Designing an antibody Fv against a GTP cyclohydrolase

A protein surface that mixes greasy side chains with acidic ones sets a binder two competing tasks. It has to cover the hydrophobic groups closely, yet any carboxylate it strips of water needs a new polar partner. That was the problem at this largely helical site on a GTP cyclohydrolase from Oxalobacteraceae. Nothing here was measured: the structures and the outcomes are all predictions.

Target sequence: MFIISFTYTKSASEIDPLLTAHRQYLQEHFASGSFVMSGRKVPRNGGIILVDAMERADVEAIMQEDPYFIGDVATYEITEFVPSMTAEILSSFQPVKQN

Starting Fv: VH: EVQLVESGGGLVQPGGSLRLSCAASGFTIGDYLIHWVRQSPGKGLEWVARIWLQFGITRYADSVKGRFTISADTSKNTAYLQMNSLRAEDTAIYYCSRQYYYRGQYLDYWGQGTLVTVSS VL: DIQMTQSPILLSASVGDRVTITCRASQDVKSVLAWYQQRTNGSPRLLIYSASNLQSGVPSRFSGSRSGTDFTLTISSLQPEDEADYYCQQMFKTPYTFGAGTKVEIK

Here is the predicted structure of the unmutated complex.
């Protein structure tokens, strides 16, 4: 699984016009199942997206579709991790178990 | 077929102004980003500016910021580069190119280029 | 600014040879890198986007790969029409910088 962490590099006046397009982008990938969760950072200087994907290249392609990325209003970091431990509600994201 | 045709290049003195045009056919520029890229023997290919027409968002290279303005007229399906306070180092072939924002970050079609010469 | 260091500057090879061109980014650009071909008196033409994806209409002898900040364009069997200049460009962060180019010549 992957975490996309983006941090704003422009003012609110440049970010706010892209908000609706960014939300539509998120909704499309939530609908496909690629995005599991997203939220604002605290303090509010960006956002985090939890991504269910097999390869880093797929996540980097999805990142390029983000209006915040296209608009050059944020910088992006991508972290891969293995969800070896989860809460029960998220157990479907754990690696395949032996029968 | 997708085409981009640049025009408006020519010889101009230092400190002068020139307006380049990029006429598009085979697609509606309002659905794309339009870029200007220049090429010179000394500096090779250099990205200059872009406009994301849907939102009117522009970006510029530092070397041209404050002197060049990218714009578009969607009714004419044409983008423009207004170049002011021209310098000798602005001498180059100027290309326009396009980017479809839903497909990613790359320039899929380029025009033929127009030559700008800044010389005394 | 992100620097794109291309090598070699000049490459001379025979028809049928396997040719590789490299491009190194001065910092992480993810996979947001494109390769362009420019023939003599021509304009740039997109070959590869997102580091490894072949553009429609480009011959399958062209391929791209990535290892960290190192990117490679490969021509598996050089053809006479491949004599051109080749450029990489990162579009991860403005300004969207190009490599200095690689001239490929046929012996």
């Amino acid at each position: 699984m992957f975490i996309i962490s983006f941090t704003y590099t422009k003012s609110a006046s440049e970010i706010d016009p892209l908000l609706t397009a960014h939300r539509q982008y998120l909704q499309e990938h939530f609908a496909s199942g690629s995005f599991v969760m997203s939220g604002r950072k605290v303090p509010r200087n960006g956002g985090i997206i939890l991504v269910d994907a097999m390869e880093r290249a797929d996540v980097e392609a999805i990142m390029q579709e983000d209006p915040y990325f296209i608009g050059d209003v944020a910088t992006y970091e991508i972290t891969e991790f293995v969800p070896s431990m989860t809460a029960e509600i998220l157990s479907s994201f754990q690696p395949v178990k032996q029968n | 077929e997708v085409q981009l045709v640049e025009s408006g290049g020519g010889l101009v003195q230092p400190g002068g102004s020139l307006r380049l045009s990029c006429a598009a056919s085979g697609f509606t520029i309002g659905d794309y980003l339009i870029h200007w890229v220049r090429q010179s023997p000394g500096k090779g290919l250099e990205w200059v500016a872009r406009i994301w027409l849907q939102f009117g968002i522009t970006r510029y290279a530092d070397s041209v910021k404050g002197r060049f303005t990218i714009s578009a007229d969607t009714s004419k399906n044409t983008a423009y580069l207004q170049m002011n306070s021209l310098r000798a180092e602005d001498t180059a072939i100027y290309y326009c190119s396009r980017q479809y924002y839903y497909r990613g970050q790359y320039l899929d079609y380029w025009g033929q280029g127009t030559l700008v010469t800044v010389s005394s | 600014d992100i620097q794109m260091t291309q090598s070699p500057i000049l490459l001379s090879a025979s028809v049928g040879d396997r040719v590789t061109i490299t491009c190194r980014a001065s910092q992480d650009v993810k996979s947001v890198l494109a390769w362009y071909q420019q023939r003599t008196n021509g304009s740039p033409r997109l070959l590869i986007y997102s580091a490894s994806n072949l553009q429609s209409g480009v011959p399958s002898r062209f391929s791209g790969s990535r290892s960290g900040t190192d990117f490679t364009l490969t021509i598996s069997s050089l053809q006479p029409e491949d004599e051109a200049d080749y450029y990489c460009q990162q579009m991860f962060k403005t300004p969207y910088t190009f490599g200095a180019g690689t001239k490929v010549e046929i012996k």

Binder residues carry H: or L: for the heavy or light chain, target residues have no prefix, and numbering runs sequentially along each chain. In the starting model, the heavy chain lay against L18, P67, I70 and G71, while the light chain covered E60, M63 and I78. Both reached Q64, F69 and D72. Each variant was built on the best design so far, the baseline, and compared with it.

Variant 1. H:Q54→P in CDR-H2 and H:R103→K in CDR-H3 made no appreciable difference to predicted complex formation. Neither position held a steady contact with the target before or after. Proline restricts the backbone and lysine keeps arginine's charge, but there was no interaction here for either to alter directly. The baseline stayed.

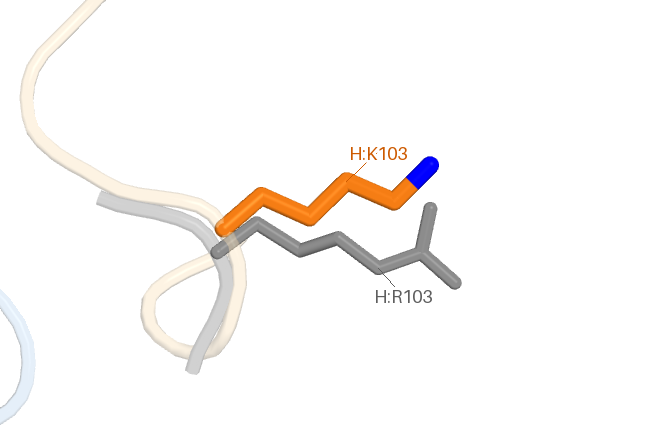
H:R103→K, with no target residue near enough to draw; in the close-ups the old side chain is gray, the new one orange and target residues blue. Each close-up shows one of several predicted models, with close polar atoms joined by dashes; the text goes by what most predictions agree on, which may be fewer bonds.

Variant 2. H:I57→E in CDR-H2 with L:T94→L in CDR-L3 appeared highly detrimental to predicted binding. H:I57 had rested on L18, and L:T94 had hydrogen-bonded to D72. The variant could not be placed on the target with confidence, so its contacts were unknown. A charge beside a leucine and a hydrocarbon beside an aspartate are both plausible mismatches, but the blame could not be divided. Both swaps were dropped.

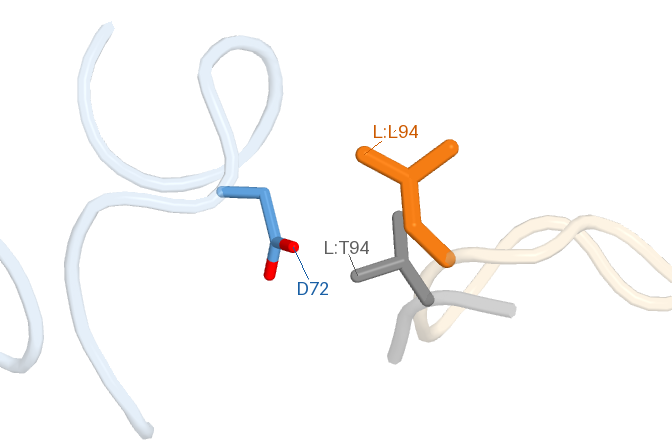
L:T94→L beside target D72.

Variant 3. With L:K30→R in CDR-L1, the Fv was predicted to bind far more weakly than the baseline. The lysine had lain against E60, M63 and I78, a reminder that its long stem can serve as a packing surface. Arginine keeps the charge but ends in a broad, flat group that may have fitted less well. No reliable pose emerged to check this, and lysine stayed.

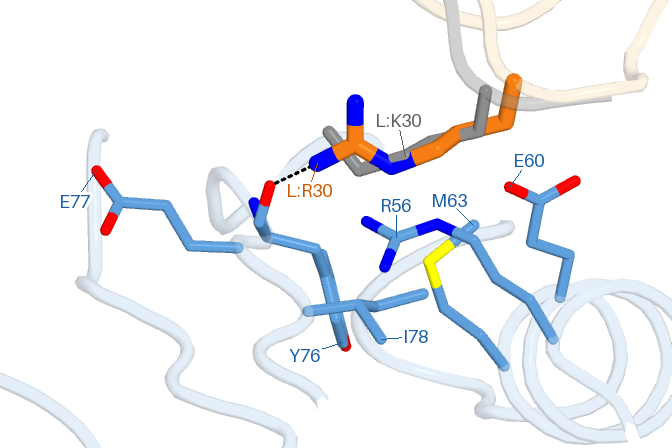
L:K30→R among target R56, E60, M63, Y76, E77 and I78.

Variant 4. H:L33→F in CDR-H1 and L:Y96→Q in CDR-L3 brought a large predicted loss in complex formation. H:L33 had packed against I70, while L:Y96 had only grazed I70 and D72. A rigid ring might have crowded I70, or removing the tyrosine might have unsettled the neighbouring loops. Without a trustworthy pose, both ideas remained guesses. Neither swap was kept.

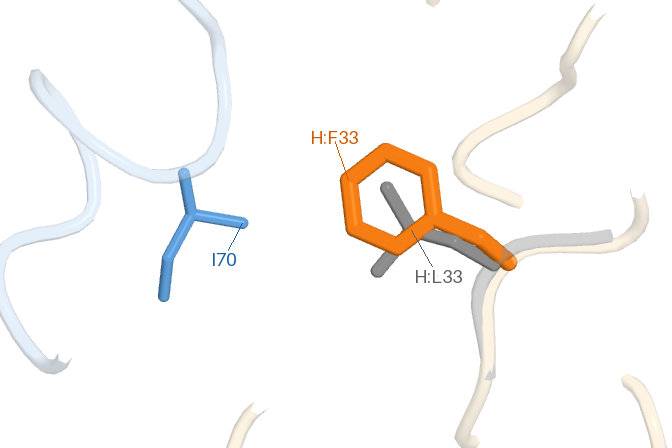
H:L33→F beside target I70.

Variant 5. L:S50→N in CDR-L2 appeared inconsequential for predicted binding. Serine had just brushed Q64, and the longer asparagine hydrogen-bonded to it, while L:V32 lost its packing on F69. A new hydrogen bond often buys little, because both partners give up bonds to water to form it. The baseline was unchanged.

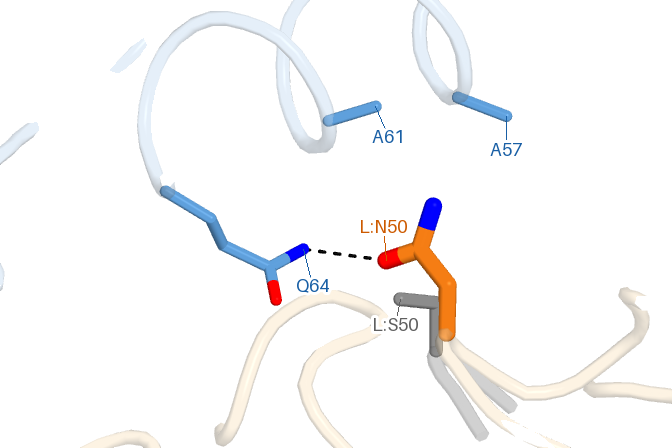
L:S50→N near target A57, A61 and Q64.

Variant 6. The Fv carrying L:S31→Q in CDR-L1 was predicted to bind about as strongly as the baseline. Serine had packed on E60 and hydrogen-bonded to it through both side chain and backbone. Glutamine kept the packing and the backbone bond, gave up the side-chain bond and reached A57. The trade was apparently even, and it was not adopted.

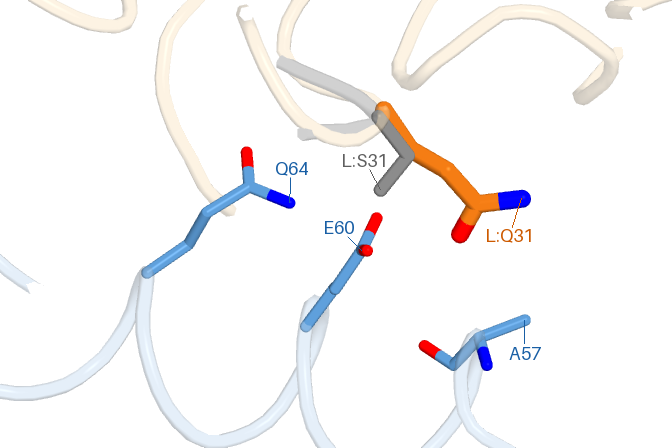
L:S31→Q near target A57, E60 and Q64.

Variant 7. L:S31→V produced a predicted gain in complex formation. Like glutamine, valine packed on A57 and E60 and retained only the backbone bond to E60; nearby, L:V32 lost its contact with F69. Since the two replacements touched the same residues, contacts alone did not explain their different outcomes. A compact nonpolar group may have covered the alanine and the glutamate's stem more cheaply than a flexible amide. This variant became the baseline.

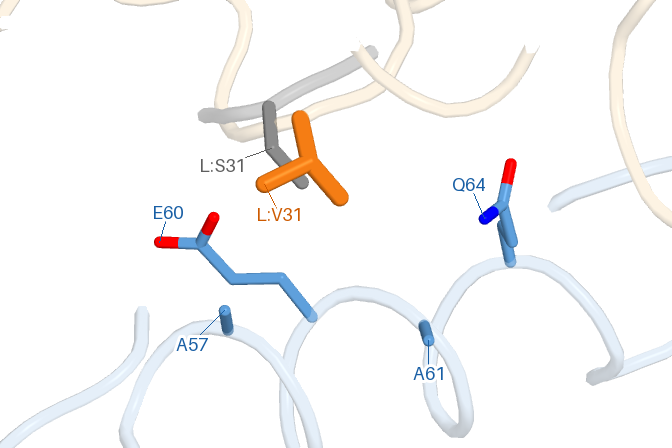
L:S31→V near target A57, E60, A61 and Q64.

Variant 8. H:Y102→K in CDR-H3 appeared beneficial to predicted binding. Tyrosine had skimmed E28 and E65, and lysine made only a glancing contact with E65, so no close interaction accounted for the result. Charges attract at a distance, however, and a positive group near these glutamates was a plausible advantage. The swap was carried forward.

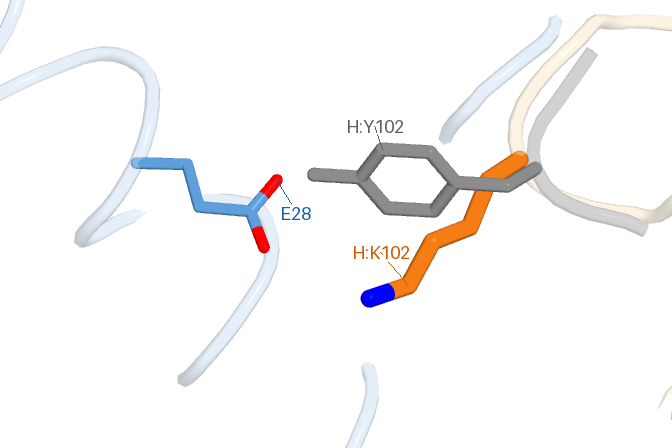
H:Y102→K near target E28.

Variant 9. With H:R59→L in CDR-H2 and H:Y101→G in CDR-H3, the Fv was predicted to bind more weakly than the baseline. Although close to the like charge of K10, the arginine had formed salt bridges with E14 and D72 and hydrogen bonds to the backbone of G71 and D72. Leucine could supply none of these and scarcely reached D72. Glycine, meanwhile, gave up the tyrosine's packing on I70. Either loss could have mattered, and both swaps were discarded.

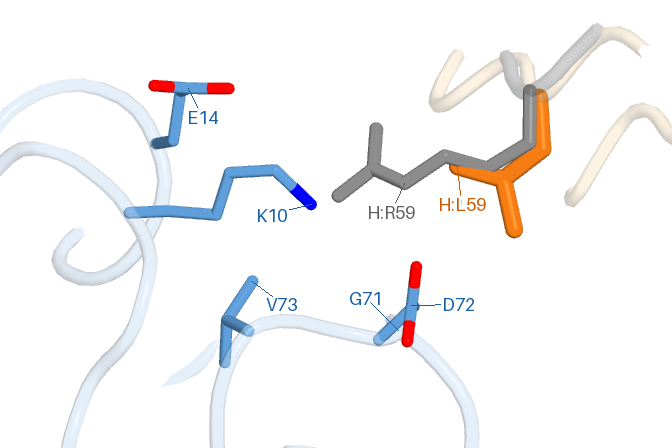
H:R59→L among target K10, E14, G71, D72 and V73.

Variant 10. H:I57→V with H:G104→F in CDR-H3 led to a predicted loss in complex formation. The shorter valine left L18 and only brushed G71. Where glycine had grazed Q64, phenylalanine packed on A61. H:Q105 gained packing on Q64 and a bond to its backbone, but H:Y101 came off I70. The new contacts may not have repaid the lost hydrophobic ones, or the loop may have needed glycine's flexibility. The baseline stood.

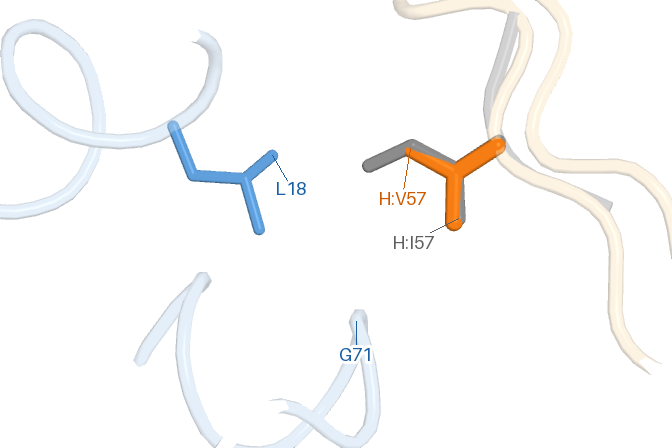
H:I57→V near target L18 and G71.

Variant 11. H:R50→Y in CDR-H2 with H:Q105→K in CDR-H3 appeared beneficial to predicted binding. The arginine had hydrogen-bonded to the backbone of I70; tyrosine did so too and added bonds to the G71 backbone and to D72. Lysine kept glutamine's backbone bond to Q64 and its packing on F69, and added packing on I70, a bond to the F69 backbone and a salt bridge with D72.

D72 thereby changed partners, losing its bonds to H:R59 and L:T94 while also gaining one from L:Y96. Lysine seemed well suited to this spot, offering a stem for the hydrophobic residues and a charged tip for the acid. Neither swap was tested alone, so the credit belonged to the pair, and both entered the baseline.

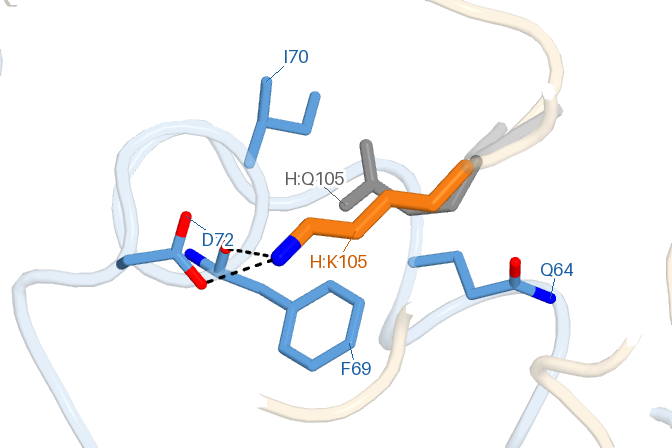
H:Q105→K among target Q64, F69, I70 and D72.

Variant 12. The Fv with H:F55→Y and H:I57→L, both in CDR-H2, was predicted to bind about as well as the baseline. Phenylalanine had by now been covering P17, L18 and A21; tyrosine kept the first two. Leucine packed on G71 where isoleucine had packed on L18. This patch seemed to tolerate similar shapes, but neither swap was retained.

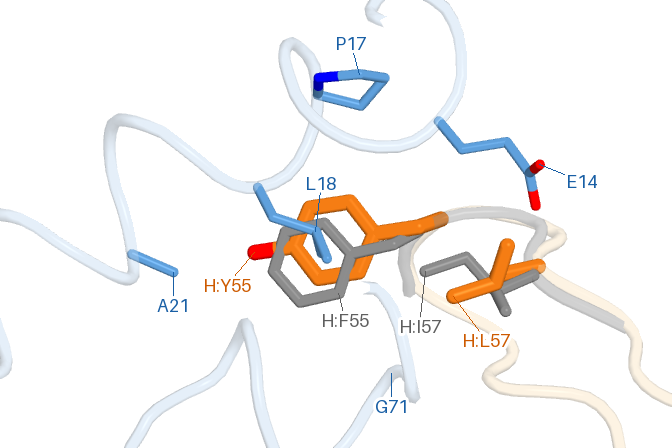
H:F55→Y and H:I57→L near target E14, P17, L18, A21 and G71.

Variant 13. L:V32→T in CDR-L1 left predicted complex formation essentially unchanged. Threonine, close to valine in shape, preserved the packing on Q64 and F69 and added a hydrogen bond to Q64. H:K105 lost its own backbone bond to Q64, so one bond may simply have replaced another. Valine stayed.

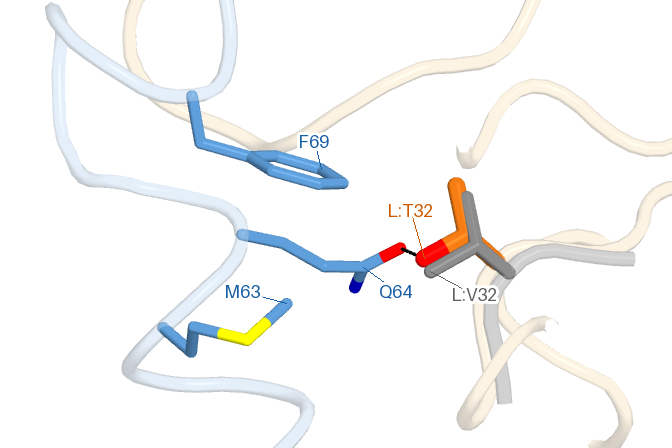
L:V32→T near target M63, Q64 and F69.

Variant 14. H:F55→Y with L:K93→E in CDR-L3 appeared to have little effect on predicted binding. Tyrosine again held P17 and L18 without A21. The lysine had made no lasting contact, and glutamate came only marginally within reach of D72, perhaps too loosely for repulsion to count. The baseline remained.

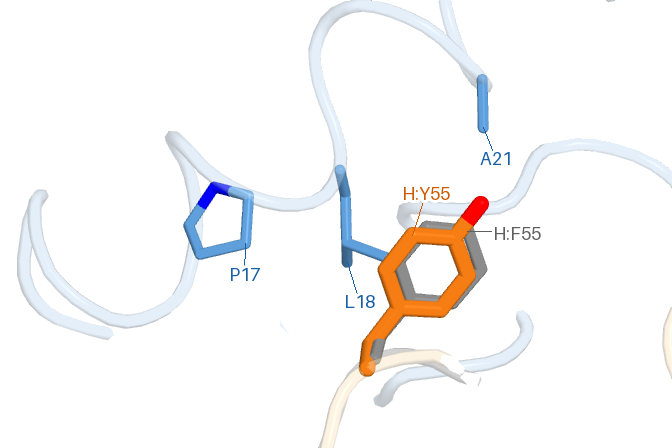
H:F55→Y beside target P17, L18 and A21.

Variant 15. With H:I57→L alone, the Fv was predicted to bind about as strongly as the baseline. Packing again moved from L18 to G71. This position's contact with L18 therefore seemed dispensable, at least when other packing replaced it, which cautioned against blaming variant 10 on that loss alone. Isoleucine was kept.

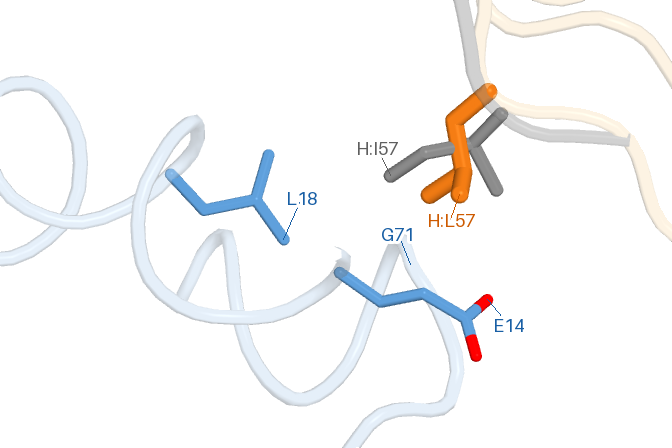
H:I57→L near target E14, L18 and G71.

Variant 16. L:K30→R, now on the newer baseline, caused a predicted loss in complex formation. This time there was a pose to inspect. Arginine still packed on E60 but had left M63 and I78, and it sat close to the positive R56. L:F92 also came off M63, and H:K105 lost its backbone bond to Q64. Poorer packing and charge repulsion offered a likely explanation, consistent with variant 3. The swap was rejected.

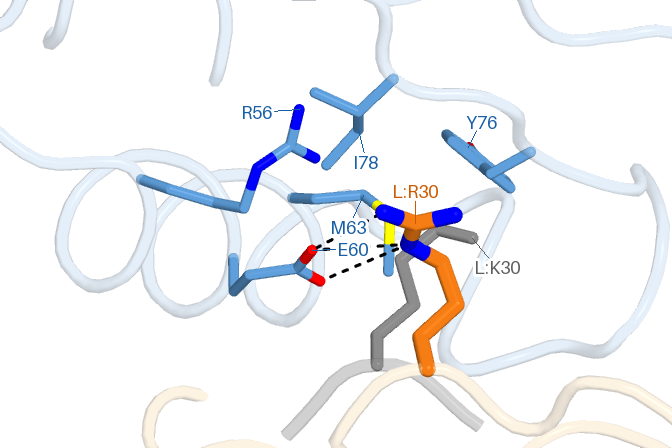
L:K30→R among target R56, E60, M63, Y76 and I78.

The best design overall was variant 11, carrying L:S31→V, H:Y102→K, H:R50→Y and H:Q105→K. It was predicted to bind far better than the starting Fv, and its interface was modelled with confidence. In that model H:K102 formed a salt bridge with E28, lending support to the electrostatic reading of variant 8.

Final Fv: VH: EVQLVESGGGLVQPGGSLRLSCAASGFTIGDYLIHWVRQSPGKGLEWVAYIWLQFGITRYADSVKGRFTISADTSKNTAYLQMNSLRAEDTAIYYCSRQYYKRGKYLDYWGQGTLVTVSS VL: DIQMTQSPILLSASVGDRVTITCRASQDVKVVLAWYQQRTNGSPRLLIYSASNLQSGVPSRFSGSRSGTDFTLTISSLQPEDEADYYCQQMFKTPYTFGAGTKVEIK

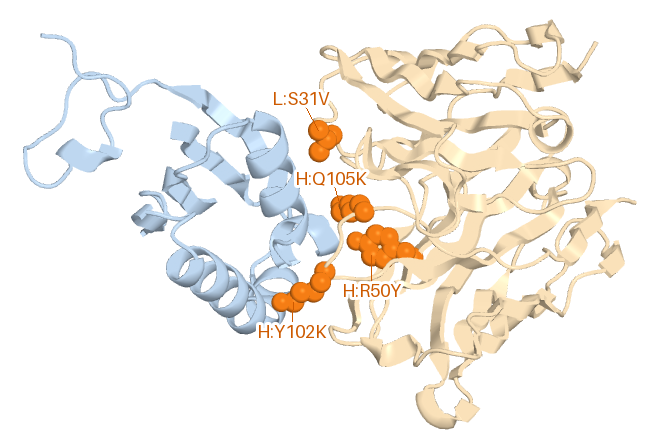
The final complex, with the target pale blue, the binder pale orange and side chains that differ from the start as orange spheres.

The predictions favored hydrophobic cover for the target's greasy residues: H:L33, H:W52 and H:Y101 around I70, an aromatic ring at H:55 over P17 and L18, isoleucine or leucine at H:57, and L:F92 on M63 and F69. Of these, H:W52 and L:F92 were never varied. Beside A57 and E60, compact valine did better at L:31 than either polar alternative.

Around the acids, the favored design placed positive charges: H:R59 at E14, H:K102 at E28, H:K105 at D72 and framework L:R66 at E60. Tyrosines at H:50 and L:96 gave D72 further hydrogen bonds, and L:30 did best as lysine, lying against M63 and I78.

The clearest thing to avoid was arginine at L:30, near R56. The predictions also disfavored paired swaps that stripped polar partners from D72 while disturbing packing on L18 or I70, and adding bulk at H:104 while shortening H:57. Swaps that offered Q64 another hydrogen bond brought no predicted gain.